# Minibinder edits against archaeal ribosomal protein eL14

The target was large ribosomal subunit protein eL14 from Archaea, or possibly one domain of it.

Target sequence: MVKVIDVGRVVVKVLGREAGRKAVVVDIVDENYVVITGPKSLSGVRRRRVNINHIEPTDKKIEIKKGASDEEVLKALEAAGLVEYMKERVKPKLFEITPADVK

Starting binder sequence: SLLAYVKRVVRRKFKSEEERREEREILERMVVLAIERYLKIIDDADKDDLSDIIDDYEYILKELKKMGASEKVLNRVKEFIERLKELRNQ

Here is the predicted structure of the unmutated complex.
Amino acid sequence: MVKVIDVGRVVVKVLGREAGRKAVVVDIVDENYVVITGPKSLSGVRRRRVNINHIEPTDKKIEIKKGASDEEVLKALEAAGLVEYMKERVKPKLFEITPADVK
Amino acid sequence: SLLAYVKRVVRRKFKSEEERREEREILERMVVLAIERYLKIIDDADKDDLSDIIDDYEYILKELKKMGASEKVLNRVKEFIERLKELRNQ
Repeated sequence: MVKVIDVGRVVVKVLGREAGRKAVVVDIVDENYVVITGPKSLSGVRRRRVNINHIEPTDKKIEIKKGASDEEVLKALEAAGLVEYMKERVKPKLFEITPADVK
Repeated sequence: SLLAYVKRVVRRKFKSEEERREEREILERMVVLAIERYLKIIDDADKDDLSDIIDDYEYILKELKKMGASEKVLNRVKEFIERLKELRNQ
């Protein structure tokens, strides 16, 4: 299954304090940047522009329009049954480092 | 996450000096590996993410000093922090 970064895609942040938290792509800025939101009230990820190299796509997608508000995103996540999924923090594949990796 | 692991190690009571040294050396290697992975993708990071990573590694540096980490590792962490600050100022 091909995972793409498109409007409505659930993604995982890989950098910063929000790393491992999930967000939804709400806009495509250009070939390198998208706008995402958790929304902050749900997953802790604030609405912001992010480089596509700093997110990991998941196989989850919701139906929203480009530029959807945080409220619209939350309602769509509720309708899709993904509220609890969005609250679950995961380890980004790029930075999954354990003691076993260095023994 | 690495930060969470560091916090657990800092709070841990060790049964022996050998166990403490072994755990510190594992942590040192994990920190170096994490830095290597960051450096591969960090040039395009936005300033907010850079600030977050700087804050995390300032804490890690402080704790590694307390644990008696090697000067080589401490310098590697210091250099990484300075690189991030340079990127933030571009």

All structures and binding outcomes here were computed predictions, and none was checked by experiment.

## 1. Asp48 to Glu

Changing Asp48 to Glu in the binder's third helix was expected to make little difference, so the starting design remained the reference. Both side chains formed a salt bridge with target Arg46, suggesting that this charge pair could accommodate an extra methylene group.

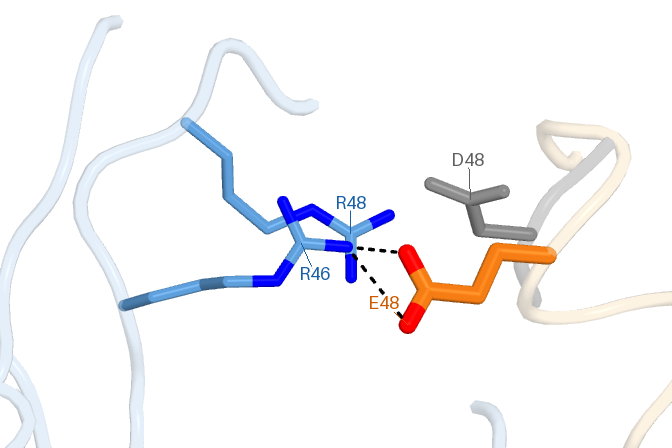
Asp48 to Glu, with the old side chain in gray, the new one in orange, and target Arg46 and Arg48 in blue. In every panel, a dashed line is a polar contact in that particular model; a bond that most other predictions lack is treated as absent in the text.

## 2. Val10 to Thr

Val10 to Thr, in the binder's first helix, was expected neither to help nor to hurt and was not kept. Neither residue made a lasting contact with the target, so the new hydroxyl had no evident partner there. Elsewhere, binder Arg37 gained packing against target Leu94, without a predicted benefit.

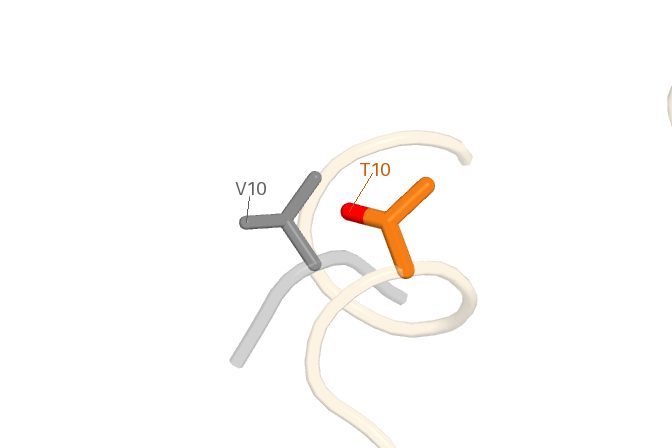
Val10 to Thr, with no target residue near enough to be drawn.

## 3. Ala34 to Tyr

Ala34 to Tyr, in the binder's second helix, was expected to help greatly, and this variant became the reference. Alanine had only grazed target Phe95 and Ile97, whereas tyrosine packed against Phe95. The larger aromatic side chain probably covered hydrophobic surface that a methyl group could hardly reach. Nearby, binder Arg37 gained packing against target Leu94, while binder Ile41 lost its contact with target Phe95.

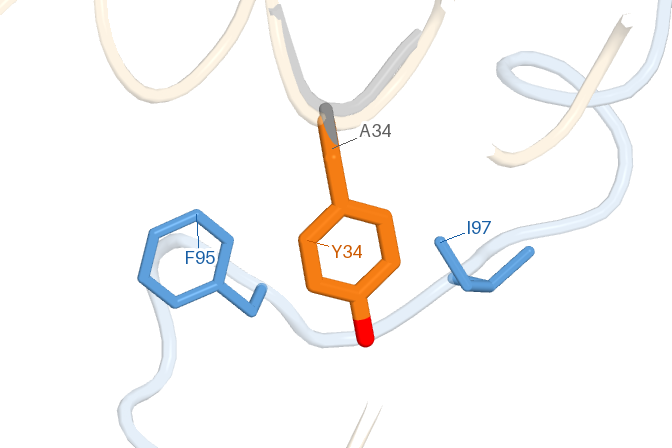
Ala34 to Tyr beside target Phe95 and Ile97.

## 4. Asp52 to Asn

The variant with Asp52 to Asn in the binder's third helix was dropped, as the edit was expected to hurt badly. Aspartate had rested against target Gly16 and Arg17 and made backbone hydrogen bonding with Arg17. Asparagine held no consistent contact, and binder Asp49 also lost its salt bridge to target Lys13. Since the two side chains are similar in size, the likely cause was the loss of negative charge beside a basic patch.

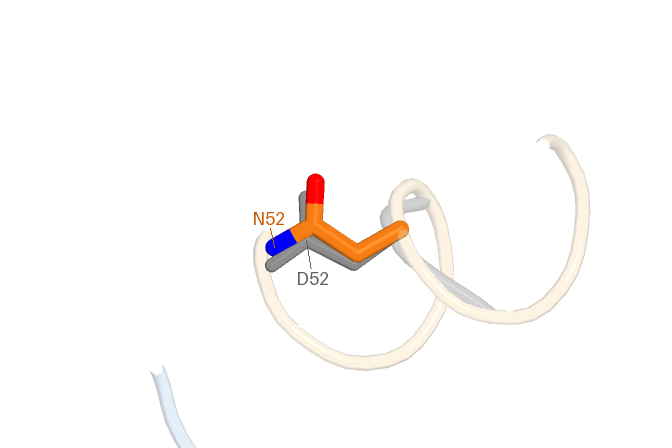
Asp52 to Asn, with the old binder laid onto the new pose and no target residue close enough to draw.

## 5. Val10 to Thr

Val10 to Thr, now made in the binder carrying Tyr34, was expected to leave binding about the same. This first-helix position again had no stable contact with the target before or after the edit, and the reference kept its valine.

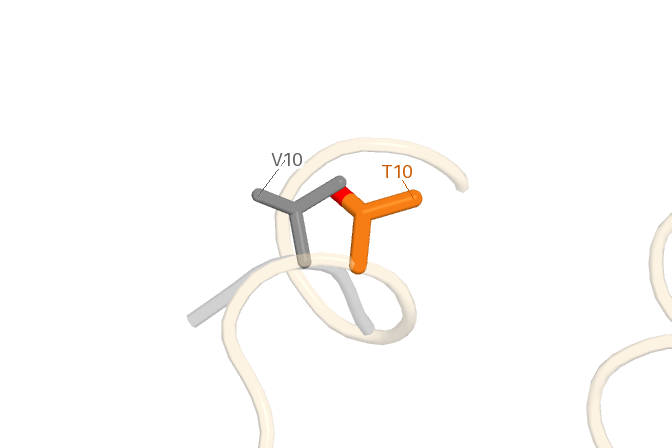
Val10 to Thr, with no target residue within drawing range.

## 6. Ala45 to Trp

In the loop between the binder's second and third helices, Ala45 to Trp was expected to hurt severely and was discarded. Alanine had lightly touched target Leu15 and His54. With tryptophan, the binder could not be placed reliably on the target. The bulky indole may have lacked room, though there were no dependable new contacts to confirm this.

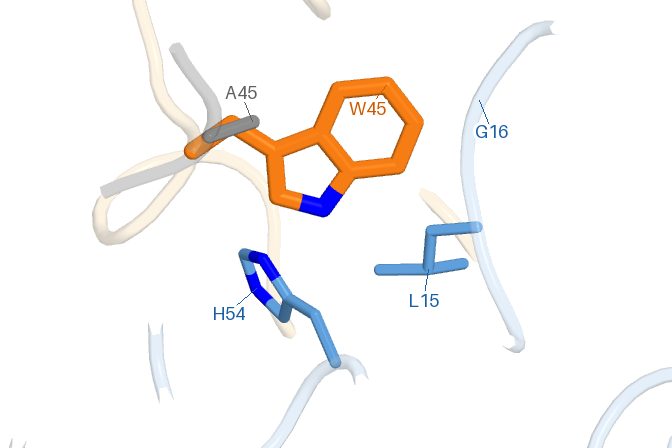
Ala45 to Trp near target Leu15, Gly16 and His54.

## 7. Tyr34 to Lys

Changing binder Tyr34 to Lys was expected to hurt greatly, so tyrosine stayed. Tyrosine had packed against target Phe95, and lysine lay against both Phe95 and Ile97. Reaching the patch was apparently not enough: a flexible chain with a charged tip probably suited these hydrophobic residues less well than a broad aromatic ring.

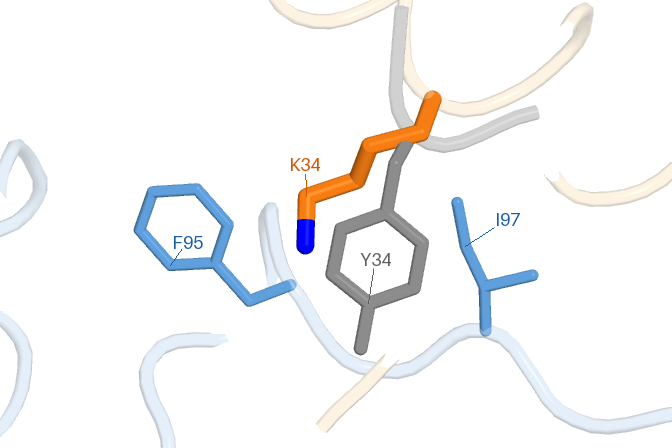
Tyr34 to Lys alongside target Phe95 and Ile97.

## 8. Ala45 to Ser

Ala45 to Ser in the binder loop was expected to hurt substantially and was not adopted. Serine brushed target Leu15 and His54 just as alanine had, so the contacts did not explain the result. With both a small polar residue and a large aromatic one faring poorly, the site may have needed a side chain that was small as well as nonpolar.

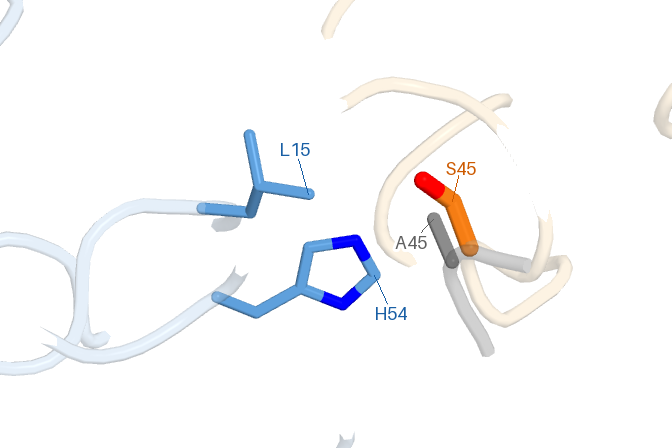
Ala45 to Ser near target Leu15 and His54.

## 9. Asp44 to Pro

The neighboring binder edit, Asp44 to Pro, was expected to hurt badly, leaving the reference unchanged. Aspartate had made only glancing contact with target Tyr33, Asn51 and His54, yet the proline variant had no trustworthy bound arrangement. Proline restricts the backbone and removes its amide hydrogen, which may have disturbed the shape of the loop.

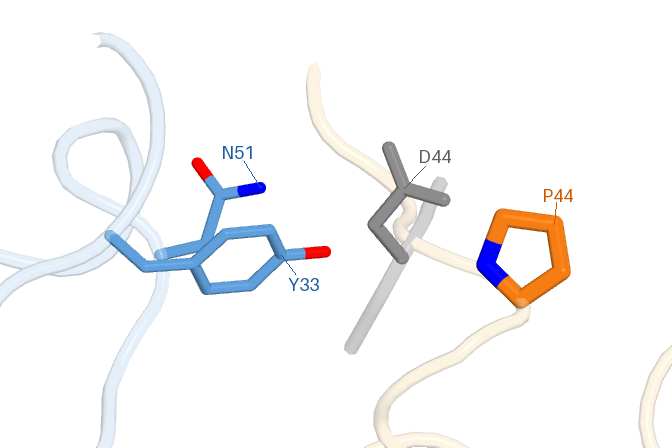
Asp44 to Pro beside target Tyr33 and Asn51.

## 10. Asp43 to Ser

For Asp43 to Ser, in the same binder loop, no real change in binding was expected, and the edit was not carried forward. Neither side chain engaged the target steadily, so this particular negative charge appeared dispensable.

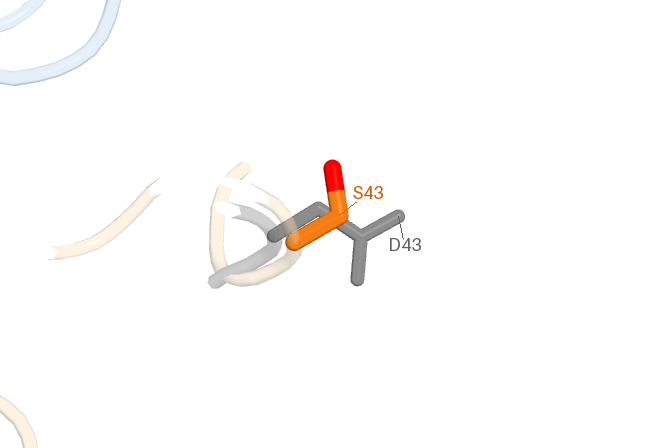
Asp43 to Ser, with no target residue close enough to appear.

## 11. Asp46 to Glu

Asp46 to Glu, also in the binder loop, was expected to hurt and was set aside. Aspartate had formed a salt bridge with target Arg48, while glutamate hardly touched that residue. The charge was the same, so the longer side chain probably carried the carboxylate out of position.

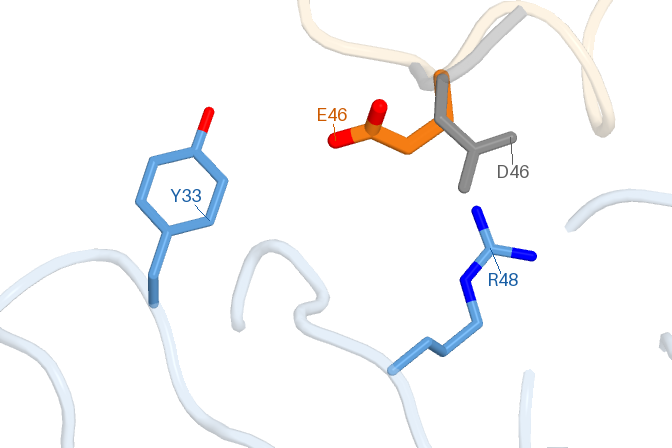
Asp46 to Glu with target Tyr33 and Arg48.

## 12. Leu33 to Val

Changing Leu33 to Val in the binder's second helix was expected to help. This variant, carrying both Val33 and Tyr34, became the reference. Leucine and valine each packed against target Ile97, so the contacts offered no clear reason for the gain. The shorter hydrophobic side chain may have fitted more comfortably there.

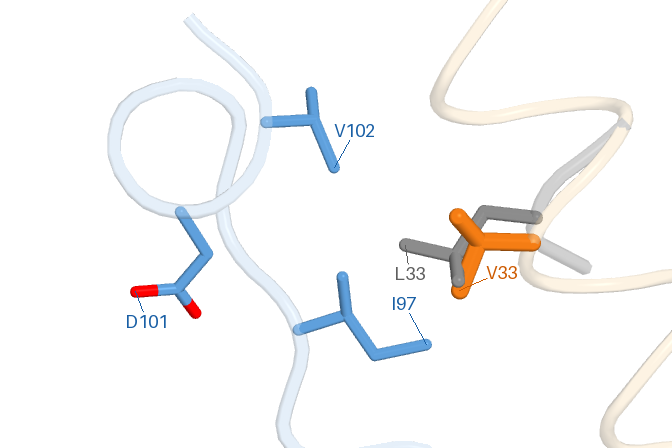
Leu33 to Val near target Ile97, Asp101 and Val102.

## 13. Arg37 to Pro

Arg37 to Pro, within the binder's second helix, was expected to hurt severely and was rejected. Arginine had hydrogen-bonded to the backbone of target Leu94 and packed along Leu94, Phe95 and Ile97. Proline still touched Leu94 and Phe95 but lost the hydrogen bond and the Ile97 contact, and it may also have distorted the helix. Gains elsewhere, including a hydrogen bond from binder Tyr34 to the backbone of target Phe95, did not compensate.

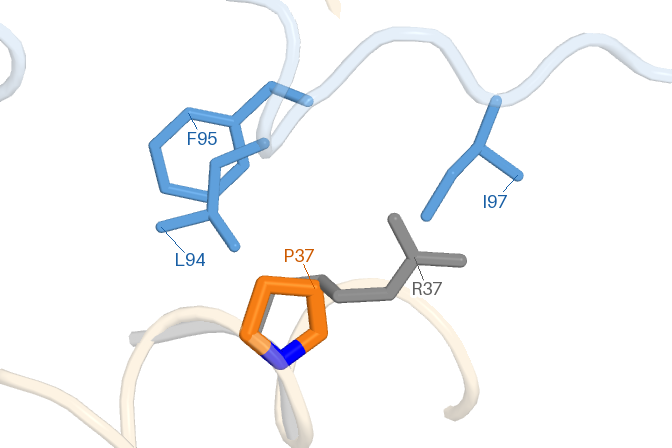
Arg37 to Pro beside target Leu94, Phe95 and Ile97.

## 14. Ile26 to Met

Earlier in that binder helix, Ile26 to Met was expected to be roughly neutral, and the reference stood. Isoleucine had packed against target Pro99 and Lys103, whereas methionine met Val102. Binder Arg37 gained a hydrogen bond to the backbone of target Glu96 and a salt bridge with target Asp101. However, binder Tyr5 lost contact with target Pro99, as did binder Met30 with target Thr98 and Pro99. These gains and losses may have canceled out.

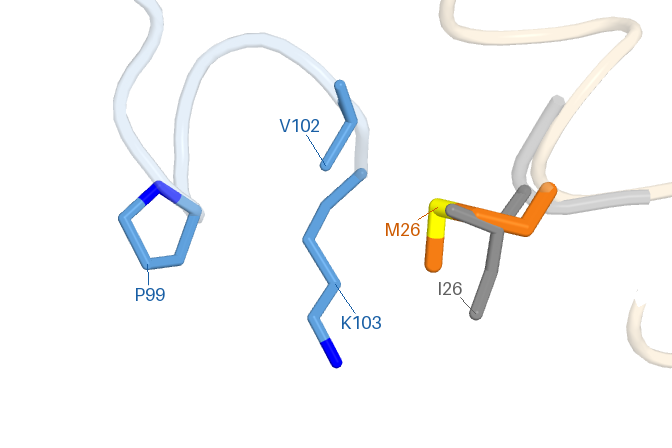
Ile26 to Met near target Pro99, Val102 and Lys103.

## 15. Asp49 to Glu

Asp49 to Glu, in the binder's third helix, was expected to hurt and was not retained. Glutamate preserved the packing against target Leu15 and Gly16 and was no longer close to the like charge of target Glu18, but it lost the salt bridges to target Lys13 and Arg48. Binder Asp48 also lost its bridge to target Arg46, and binder Asp52 gave up some contact with target Gly16 and Arg17. The extra length seemed to unsettle the surrounding polar network.

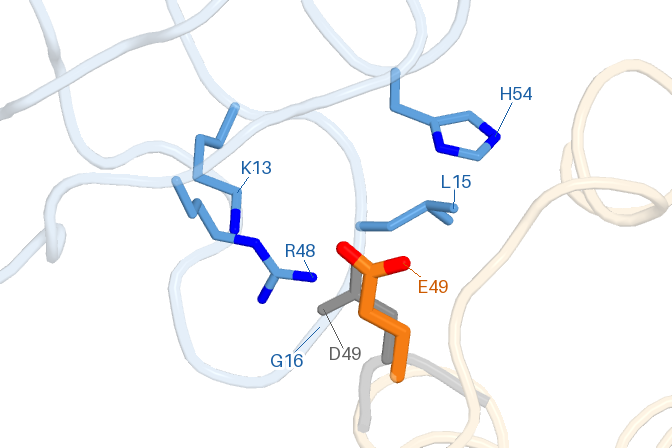
Asp49 to Glu among target Lys13, Leu15, Gly16, Arg48 and His54.

## 16. Ile53 to Trp

Changing Ile53 to Trp in the binder's third helix was expected to hurt greatly, so isoleucine stayed. It had only skimmed target Leu15 and Gly16, but with tryptophan the binder's placement became uncertain. The large ring may have crowded this target loop or the binder's own helices; a light contact did not necessarily mean spare room.

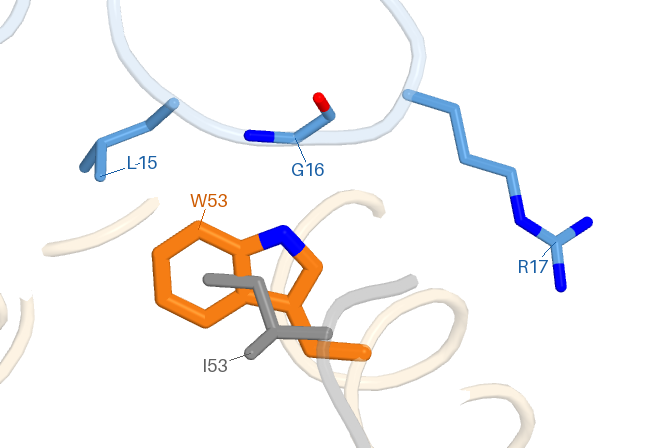
Ile53 to Trp beside target Leu15, Gly16 and Arg17.

## 17. Ile41 to Met

At the end of the binder's second helix, Ile41 to Met was expected to hurt badly and was dropped. Isoleucine had nestled against target Leu15, His54 and Leu94, with its backbone hydrogen-bonded to His54. Methionine gave no reliable model of the complex. As both residues are hydrophobic, the compact, branched shape of isoleucine probably mattered.

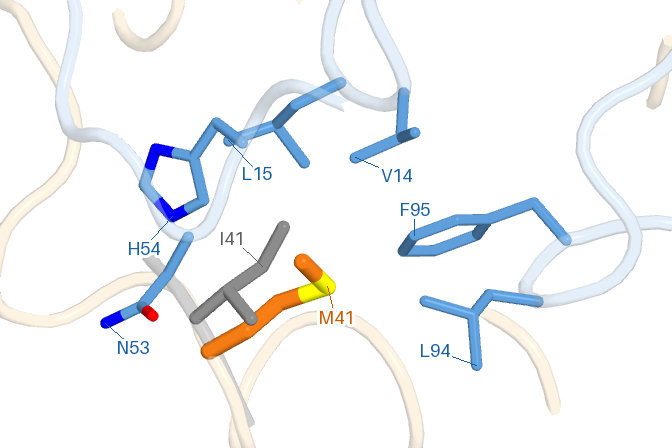
Ile41 to Met among target Val14, Leu15, Asn53, His54, Leu94 and Phe95.

## 18. Arg37 to Phe

The binder edit Arg37 to Phe was expected to hurt severely, and the reference was kept. Arginine had lain along target Leu94, Phe95 and Ile97, whereas the phenylalanine variant could not be positioned with confidence. Like proline, phenylalanine has no side-chain donor for the backbone of target Leu94. Together, these variants suggested a need for both flexible reach and hydrogen bonding.

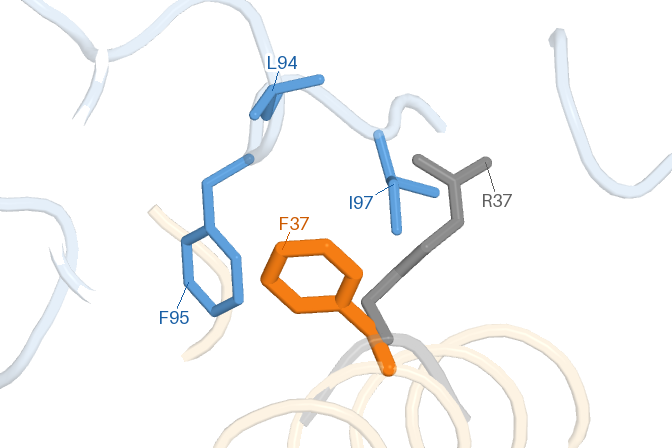
Arg37 to Phe alongside target Leu94, Phe95 and Ile97.

## Final design

The best design was variant 12, which carried Ala34 to Tyr and Leu33 to Val. Together these edits were expected to help greatly relative to the start, and the interface was predicted with confidence.

Final binder sequence: SLLAYVKRVVRRKFKSEEERREEREILERMVVVYIERYLKIIDDADKDDLSDIIDDYEYILKELKKMGASEKVLNRVKEFIERLKELRNQ

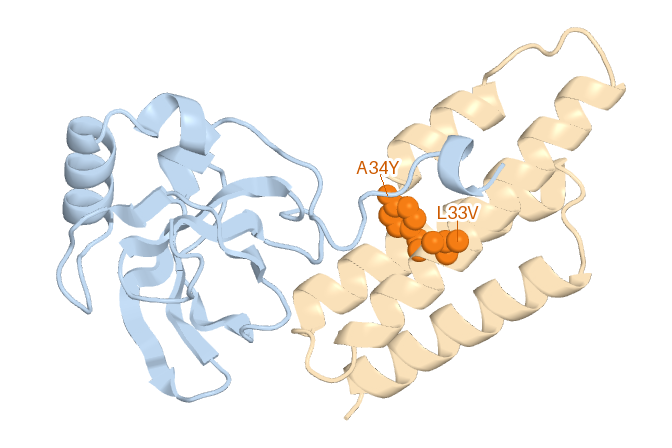
The whole final complex, with the target in pale blue, the binder in pale orange, and the changed side chains, Val33 and Tyr34, as orange spheres.

## What this target wants from a binder

Along the target's largely hydrophobic stretch from Leu94 to Val102, the predictions favored a closely fitted binder helix. That meant an aromatic tyrosine at position 34 against target Phe95, a compact valine at 33 against target Ile97, and an arginine at 37 that both packed and hydrogen-bonded. A branched isoleucine at 41 linked this patch to target Leu15 and His54. Binder Tyr5, Arg29, Met30, Tyr38, Ile42 and Asp56 also contacted the target, but their preferences were untested.

Opposite target Lys13, Arg17, Arg46 and Arg48, the predictions favored acidic side chains. Aspartate was preferred over glutamate at binder positions 46 and 49 and over asparagine at 52, while 48 accepted either acid.

The predictions argued against tryptophan at binder positions 45 and 53, proline at 37 and 44, lysine at 34 and phenylalanine at 37. Even mild-looking edits, such as Ala45 to Ser and Ile41 to Met, carried large predicted costs, whereas the edits tried at 10, 26 and 43 made little difference.